# Questions about an antibody Fv and a DUF4402 domain-containing protein

The target is a DUF4402 domain-containing protein from Alteromonadaceae, in the form shown here: MTDNAFSFGKIAVTNNSSVSSIQMSRSGRASATNNIYIIELGTPGVYSLTDMPPYTVINFSANVPAYSSSTIPGTQQFILRAVDMPSSVNTGQAGIAQFTIGGVLETSGLGGTYISPASYNIDLAIDISY

The starting antibody Fv, heavy chain (HC) and light chain (LC), each numbered sequentially from 1: VH: EVQLVESGGGLVQPGGSLRLSCAASGYTFTDYDIHWVRQAPGKGLEWIGGIDPGDGDTIFSPKFKGRFTISADTSKNTAYLQMNSLRAEDTAVYYCARDNGALGLDYWGQGTLVTVSS VL: DIQMTQSPSSLSASVGDRVTITCRASSSIHSIYLHWYQQKPGKAPKLLIYSASKLQSGVPSRFSGSRSGTDFTLTISSLQPEDFATYYCQQSGGPPTFGQGTKVEIK

The predicted pose of the binder on its target:
Amino acid sequence: MTDNAFSFGKIAVTNNSSVSSIQMSRSGRASATNNIYIIELGTPGVYSLTDMPPYTVINFSANVPAYSSSTIPGTQQFILRAVDMPSSVNTGQAGIAQFTIGGVLETSGLGGTYISPASYNIDLAIDISY
Amino acid sequence: EVQLVESGGGLVQPGGSLRLSCAASGYTFTDYDIHWVRQAPGKGLEWIGGIDPGDGDTIFSPKFKGRFTISADTSKNTAYLQMNSLRAEDTAVYYCARDNGALGLDYWGQGTLVTVSS
Amino acid sequence: DIQMTQSPSSLSASVGDRVTITCRASSSIHSIYLHWYQQKPGKAPKLLIYSASKLQSGVPSRFSGSRSGTDFTLTISSLQPEDFATYYCQQSGGPPTFGQGTKVEIK
């Protein structure tokens, strides 16, 4: 269950001849390298597990790298290189746990352009085990 | 189950140094940042700085940068606040807290008192 | 950096009263970065509300948080004897900063 969408915010990419990155912490702090400029700060993801066994350790495995899906002809795509999340959480008496997600987003570094203005979306799969 | 316990407070002379410890248990230590927050007698809460125990990266309030350093020992599940060149105005209760990102500082220790007096 | 200004700095109220505490950010921050803490004398602060309006586990439903513009509000709908404490807002949208606190005293 998603309590707040993970977003790197509004960014400008000025050059794609080499890889540029933006890192977002779980506290919402962001920094960018090379040719990414932050126009509007994003937000970390906030996620809830519900209907879990009570008092249970839930382990996470994120499926990265993950790539933006292209709905925009001619644009380069972004790569979610890494996620920043806890390795596990413990459910309480209610069988509920919450966690936050940050991560690292990269440009392709393959030249070309990022279409602007535009929205780019990435589907991230997180596997759980317990 | 999650527990933070501060220690190392006490009486110290102006100009002296002191190292505080924050022992963590009940969770994976490297999964969450640890922040130090202090409170002078009768005053409000003041953020000092924090550390990511996974990589040792730190962030500081500009007020304390240079005099205070923060470190962590992952083999002991413990974060440290090293305080140097102490002054009377550093007299306070010092807390450590676990940073759960956008979910706030969710667990706090009981605090340890530092008194700087000649 | 972002400064948090709380008002009032103190208030006196009776059991059963509705109490409102305001925290103003010096610049606009996303609601997910605003948190409220309760601190009783001689005790560590305790997280009360996170992300402006979400109650921490175990917090009574008489506590609520809301936002209007750059003003964030903590409300206690019917004050109880155990609610006499100092309340702090804190932002995490940049380097953490706390409001100066609001002391709630029994009338």

Every structure here is modelled and every outcome computed, not measured, so each effect on binding should be read as a prediction.

1. What does the edit Y32I do in HC, in the first heavy-chain loop, CDR-H1? Predicted binding is reduced relative to the reference, which at this point is the starting design, and the reference stays. HC Y32 lies against target P86, while I32 loses that packing and only grazes target R26. The likely reason is that isoleucine lacks the broad aromatic ring that tyrosine offers to a proline. Other contacts go too, among them a backbone-to-backbone H-bond between HC A102 and target R26.

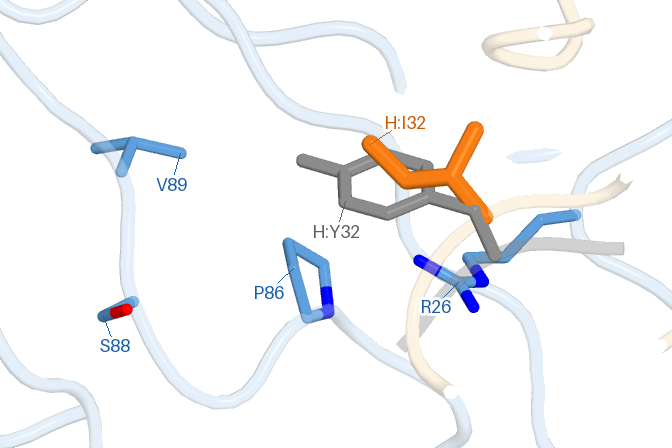
Close-up of HC Y32I, with the old side chain in gray, the new one in orange and target residues R26, P86, S88 and V89 in blue. Dashes in these pictures mark polar contacts in a single prediction; the discussion ignores those that don't recur across predictions.

2. What if HC D31, next door in CDR-H1, becomes isoleucine while LC Y50, a framework residue, becomes phenylalanine? With D31I and Y50F together, predicted binding is strongly reduced, and the reference is kept. HC D31 packs on target P86 and S87, its side chain H-bonds to S87 and to the S87 backbone, and its own backbone H-bonds to target R26. LC Y50 H-bonds to target Q98. The model does not settle on a reliable placement for the edited candidate, so its new contacts cannot be read. Both edits remove polar groups that could H-bond, which may contribute, but their shares cannot be separated.

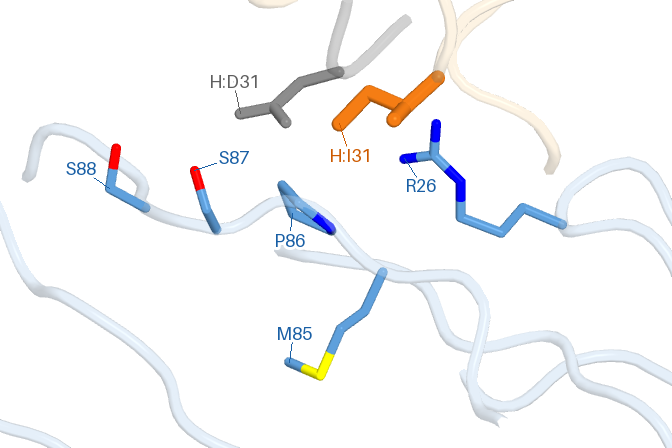
Close-up of HC D31I, with target residues R26, M85, P86, S87 and S88.

3. Does a small polar residue serve at the same HC position, as in D31T? Predicted binding is reduced, so the reference does not change. T31 keeps the backbone H-bond to target R26, but the packing on P86 and S87 disappears, along with both side-chain H-bonds to S87. Threonine can still H-bond, yet it carries no negative charge, and that may matter beside a positively charged arginine. A new contact between LC K54 and target D3 does not make up the difference.

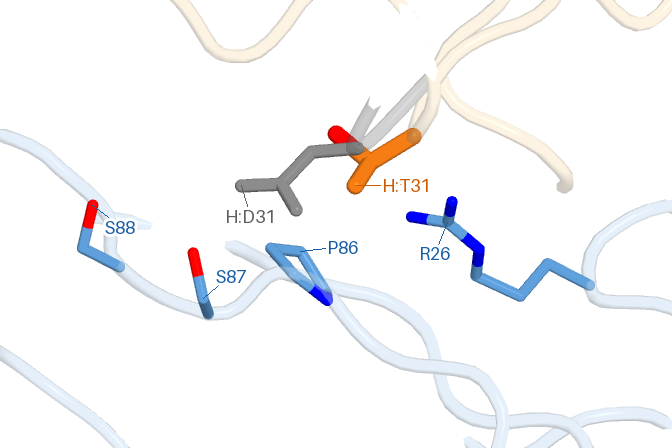
Close-up of HC D31T, with target residues R26, P86, S87 and S88.

4. In the second heavy-chain loop, CDR-H2, what follows from the edit G54K? Predicted binding is improved, and this candidate becomes the reference. The contacts do not explain why. G54 has no steady contact with the target, and K54 comes near target R26, a residue of the same charge, which would normally count against it. The H-bond from LC Y50 to target Q98 is also missing from this model. The gain is best taken as a computed result without a clear cause.

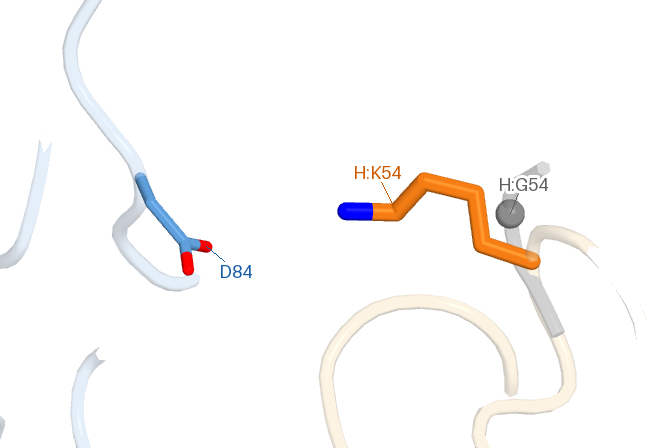
Close-up of HC G54K, with target residue D84.

5. How does the reference respond to A102P in the third heavy-chain loop, CDR-H3? Predicted binding is improved again, and the edit is carried forward. HC A102 has a backbone-to-backbone H-bond with target R26. P102 gives that up and packs instead on target P44, V46 and T100. Proline's larger nonpolar side chain probably suits P44 and V46 better than alanine's single methyl group. Around it, LC Y50 regains its H-bond to target Q98, while LC Y33 no longer packs on P44.

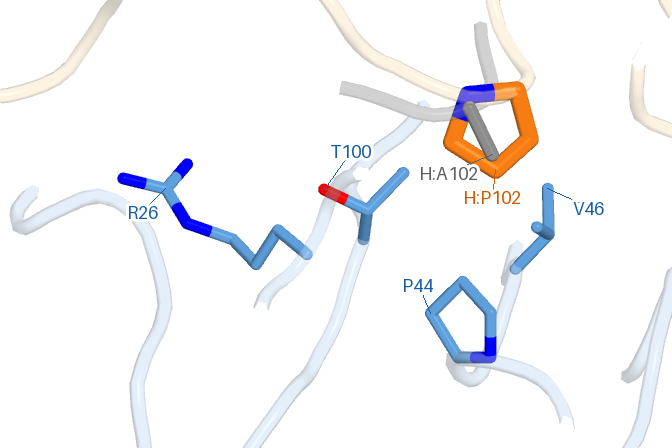
Close-up of HC A102P, with target residues R26, P44, V46 and T100.

6. What happens when D33E in CDR-H1 of HC is paired with S92I in the third light-chain loop, CDR-L3? Predicted binding is improved, and both edits enter the reference. HC D33 makes no steady contact, whereas E33 forms a salt bridge with target R29. Glutamate keeps the negative charge on a longer side chain, which may be what lets it meet the arginine. LC position 92 only skims target S27 before and after. The salt bridge is the most visible change, but no candidate tests either edit alone, so the credit stays shared. HC D99 also regains an H-bond to S27, and LC Y33 its packing on P44.

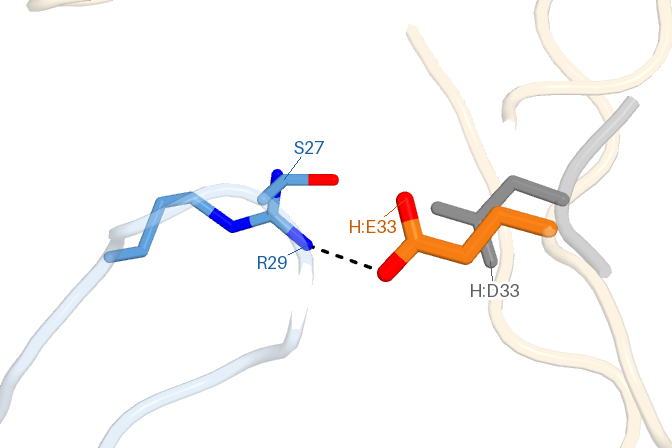
Close-up of HC D33E, with target residues S27 and R29.

7. Would a large aromatic side chain help in CDR-H3, with N100F in HC and I92N in LC? Predicted binding is reduced, and neither edit is kept. HC N100 has only a slight contact with target T100, while F100 packs on target S27. LC N92 still only skims S27. Meanwhile HC D99 loses its H-bond to S27, LC Y33 its packing on P44, and LC Y50 trades its H-bond to Q98 for packing. LC K54 gains a salt bridge with target D3, which is not enough to offset the rest. A small polar serine may simply offer little to an aromatic ring, though the two edits cannot be judged apart.

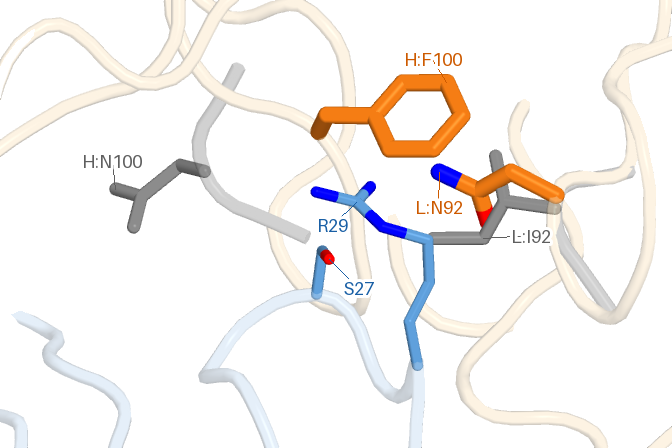
Close-up of HC N100F and LC I92N, the old binder laid onto the new pose, with target residues S27 and R29.

8. Back at HC position 32, what does a long, positively charged side chain do, as in Y32R? Predicted binding is reduced, and the reference stands. The packing of Y32 on target P86 is gone, and R32 sits close to target R26. Two positive charges near each other should repel, which adds a plausible penalty to the lost aromatic contact.

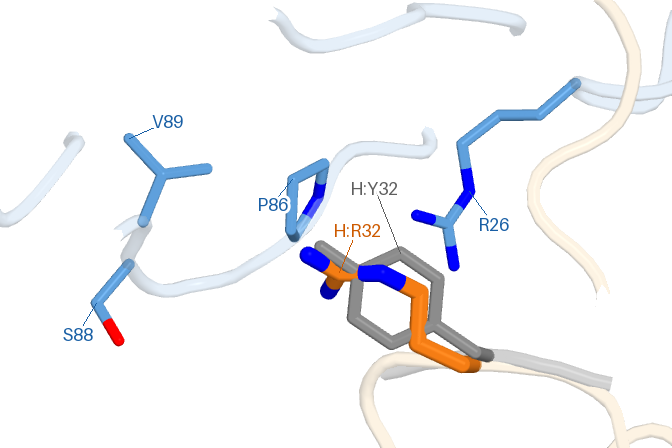
Close-up of HC Y32R, with target residues R26, P86, S88 and V89.

9. Can HC L103, in CDR-H3, be exchanged for a charged residue through L103K? Predicted binding is strongly reduced, and the edit is dropped. L103 packs on target V46, Q98, F99 and T100, but K103 holds only Q98. A charged side chain is likely a poor partner for nonpolar V46 and F99. LC Y33 picks up an H-bond to the backbone of target G42 and packing on T43, yet the overall prediction still falls.

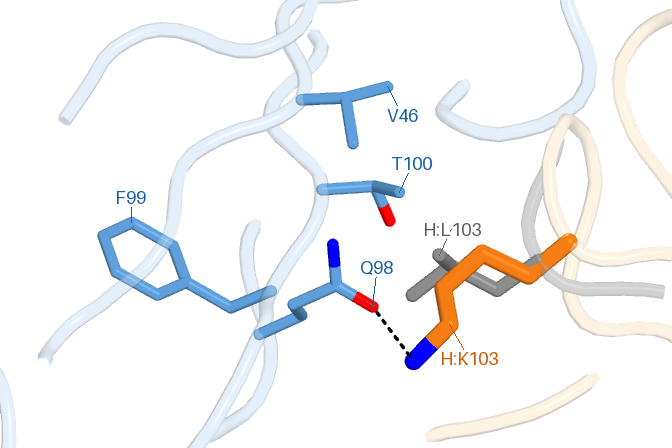
Close-up of HC L103K, with target residues V46, Q98, F99 and T100.

10. What if two HC positions change at once, D31Y in CDR-H1 and L103T in CDR-H3? Predicted binding is strongly reduced, leaving the reference in place. Y31 still packs on target P86 and H-bonds to S87, but it loses packing on S87 and the H-bonds to the backbone of S87 and to R26. T103 just touches Q98, being smaller and more polar than leucine. New H-bonds appear elsewhere, from HC E33 to S27, HC N100 to T100 and LC Y33 to the backbone of G28. They do not rescue the candidate, and the blame cannot be divided between the edits.

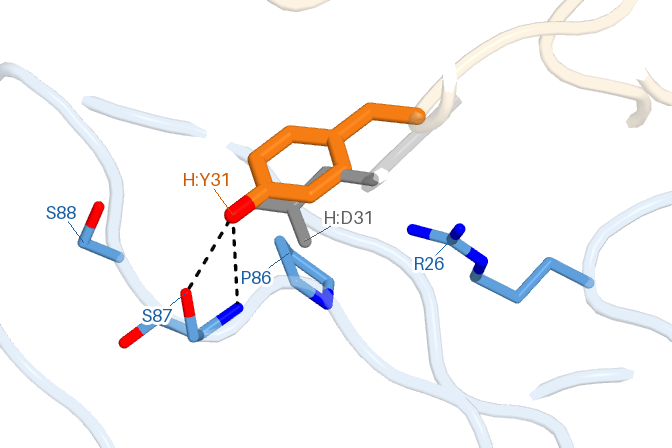
Close-up of HC D31Y, with target residues R26, P86, S87 and S88.

11. How does serine fare at HC position 31 when LC Y33, in the first light-chain loop, CDR-L1, also changes, giving D31S with Y33H? Predicted binding is strongly reduced, and the reference holds. S31 retains the backbone H-bond to target R26 and the packing on P86, but every contact with S87 is lost. LC Y33 packs on target G28 and P44, while H33 only brushes S27 and G28. Losing aspartate's charge and tyrosine's larger ring may both hurt, in proportions this pair cannot reveal. HC D52 also ends up near target D84, a like charge.

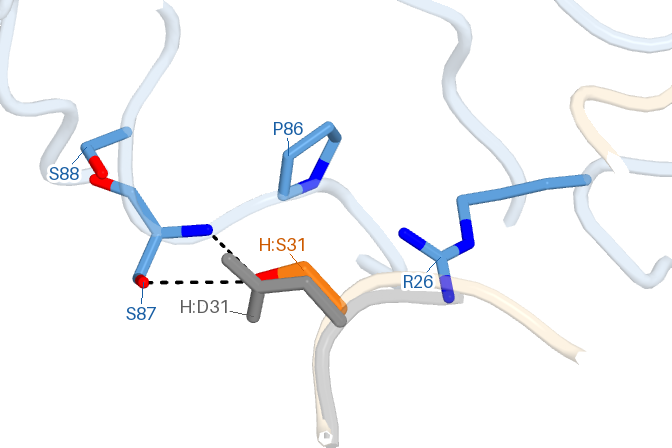
Close-up of HC D31S, with target residues R26, P86, S87 and S88.

12. Is the proline at HC position 102 essential, judging by P102G combined with I32L in CDR-L1 of LC? Predicted binding is essentially unchanged, so the reference is retained. G102 loses the packing on target P44, V46 and T100 but gains a backbone H-bond to S27, and neighboring G101 gains one to T100. LC L32 keeps N4 and T43 but not P44, and HC L103 loses F99. The new backbone H-bonds may balance the lost packing, though the paired edits could also be masking each other.

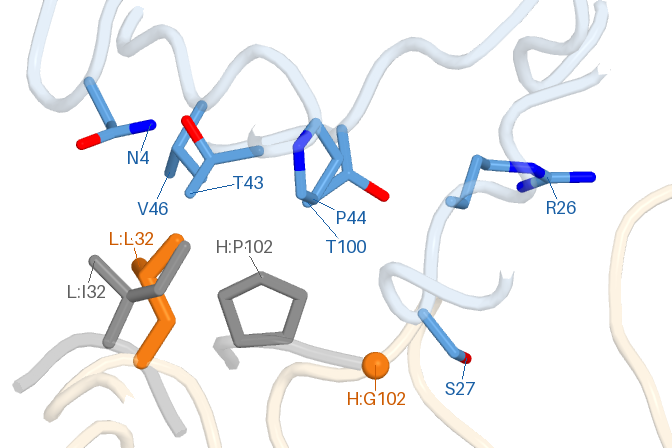
Close-up of LC I32L and HC P102G, with target residues N4, R26, S27, T43, P44, V46 and T100.

13. And what of G101N, one position earlier in the same HC loop? Predicted binding is strongly reduced, and the edit is not kept. G101 only skims target R26 and S27, whereas N101 packs on both and adds a backbone H-bond to T100. More local contact does not mean a better candidate here: HC D99 loses its H-bond to S27, and HC L103 its packing on F99. The added bulk of asparagine may disturb these neighbors.

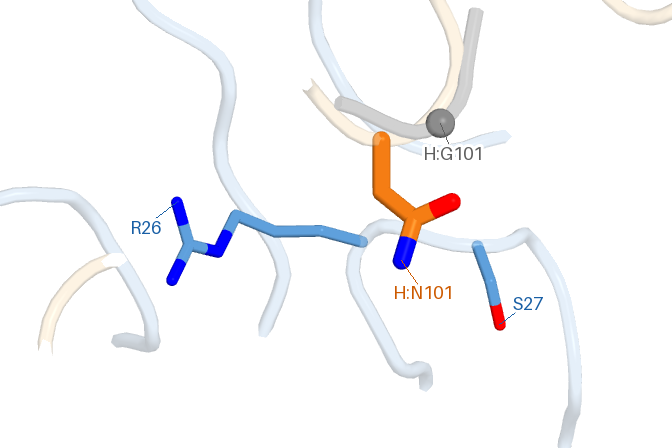
Close-up of HC G101N, with target residues R26 and S27.

14. Does a neutral polar side chain suit HC position 32, as in Y32Q? Predicted binding is reduced, and the reference remains. Q32 keeps just a trace of the contact that Y32 makes with target P86. Glutamine has no aromatic ring to lay against the proline, which is the likely shortfall.

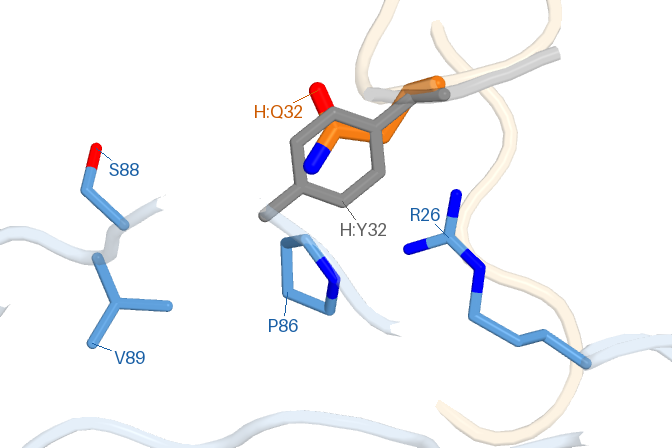
Close-up of HC Y32Q, with target residues R26, P86, S88 and V89.

Which candidate is the overall best? It is the one carrying G54K, A102P and D33E in HC and S92I in LC, with predicted binding strongly improved over the starting design: VH: EVQLVESGGGLVQPGGSLRLSCAASGYTFTDYEIHWVRQAPGKGLEWIGGIDPKDGDTIFSPKFKGRFTISADTSKNTAYLQMNSLRAEDTAVYYCARDNGPLGLDYWGQGTLVTVSS VL: DIQMTQSPSSLSASVGDRVTITCRASSSIHSIYLHWYQQKPGKAPKLLIYSASKLQSGVPSRFSGSRSGTDFTLTISSLQPEDFATYYCQQIGGPPTFGQGTKVEIK

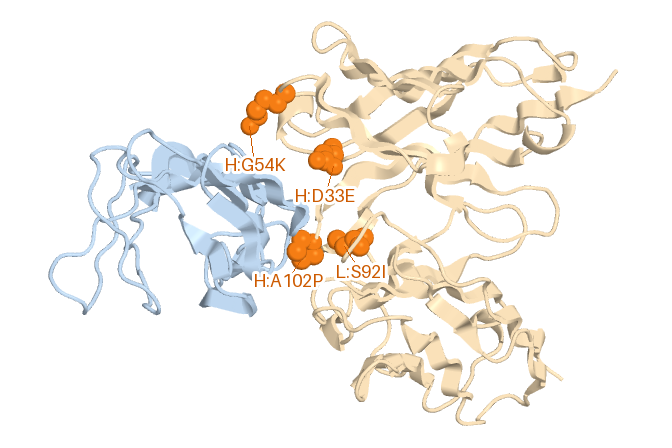
The whole final complex, with the target in pale blue, the binder in pale orange and the side chains that differ from the start as orange spheres.

What, then, does this target want from a binder? The predictions favor an aspartate at HC position 31, facing target R26, P86 and S87. Threonine alone lowers the prediction, and isoleucine, tyrosine and serine do poorly in paired edits. Beside it, HC position 32 favors tyrosine against P86, since isoleucine, arginine and glutamine each fall short alone. HC position 103 calls for a nonpolar side chain such as leucine over V46 and F99. Lysine there is strongly disfavored, and threonine fares badly in a pair. HC position 101 favors glycine over the bulkier asparagine.

Other preferences are less certain. Proline beats alanine at HC position 102, but glycine, tested with a second edit, does about as well. Glutamate at HC position 33 can pair with target R29, though its benefit is not isolated from S92I in LC. Lysine at HC position 54 helps for reasons the contacts do not show. In LC, I32, Y33 and Y50 contact the target, but their edits were tried only in pairs, so their individual worth remains open. Above all, the predictions advise against giving up the aspartate at 31, the aromatic ring at 32 or the nonpolar contact at 103 in HC for new contacts elsewhere.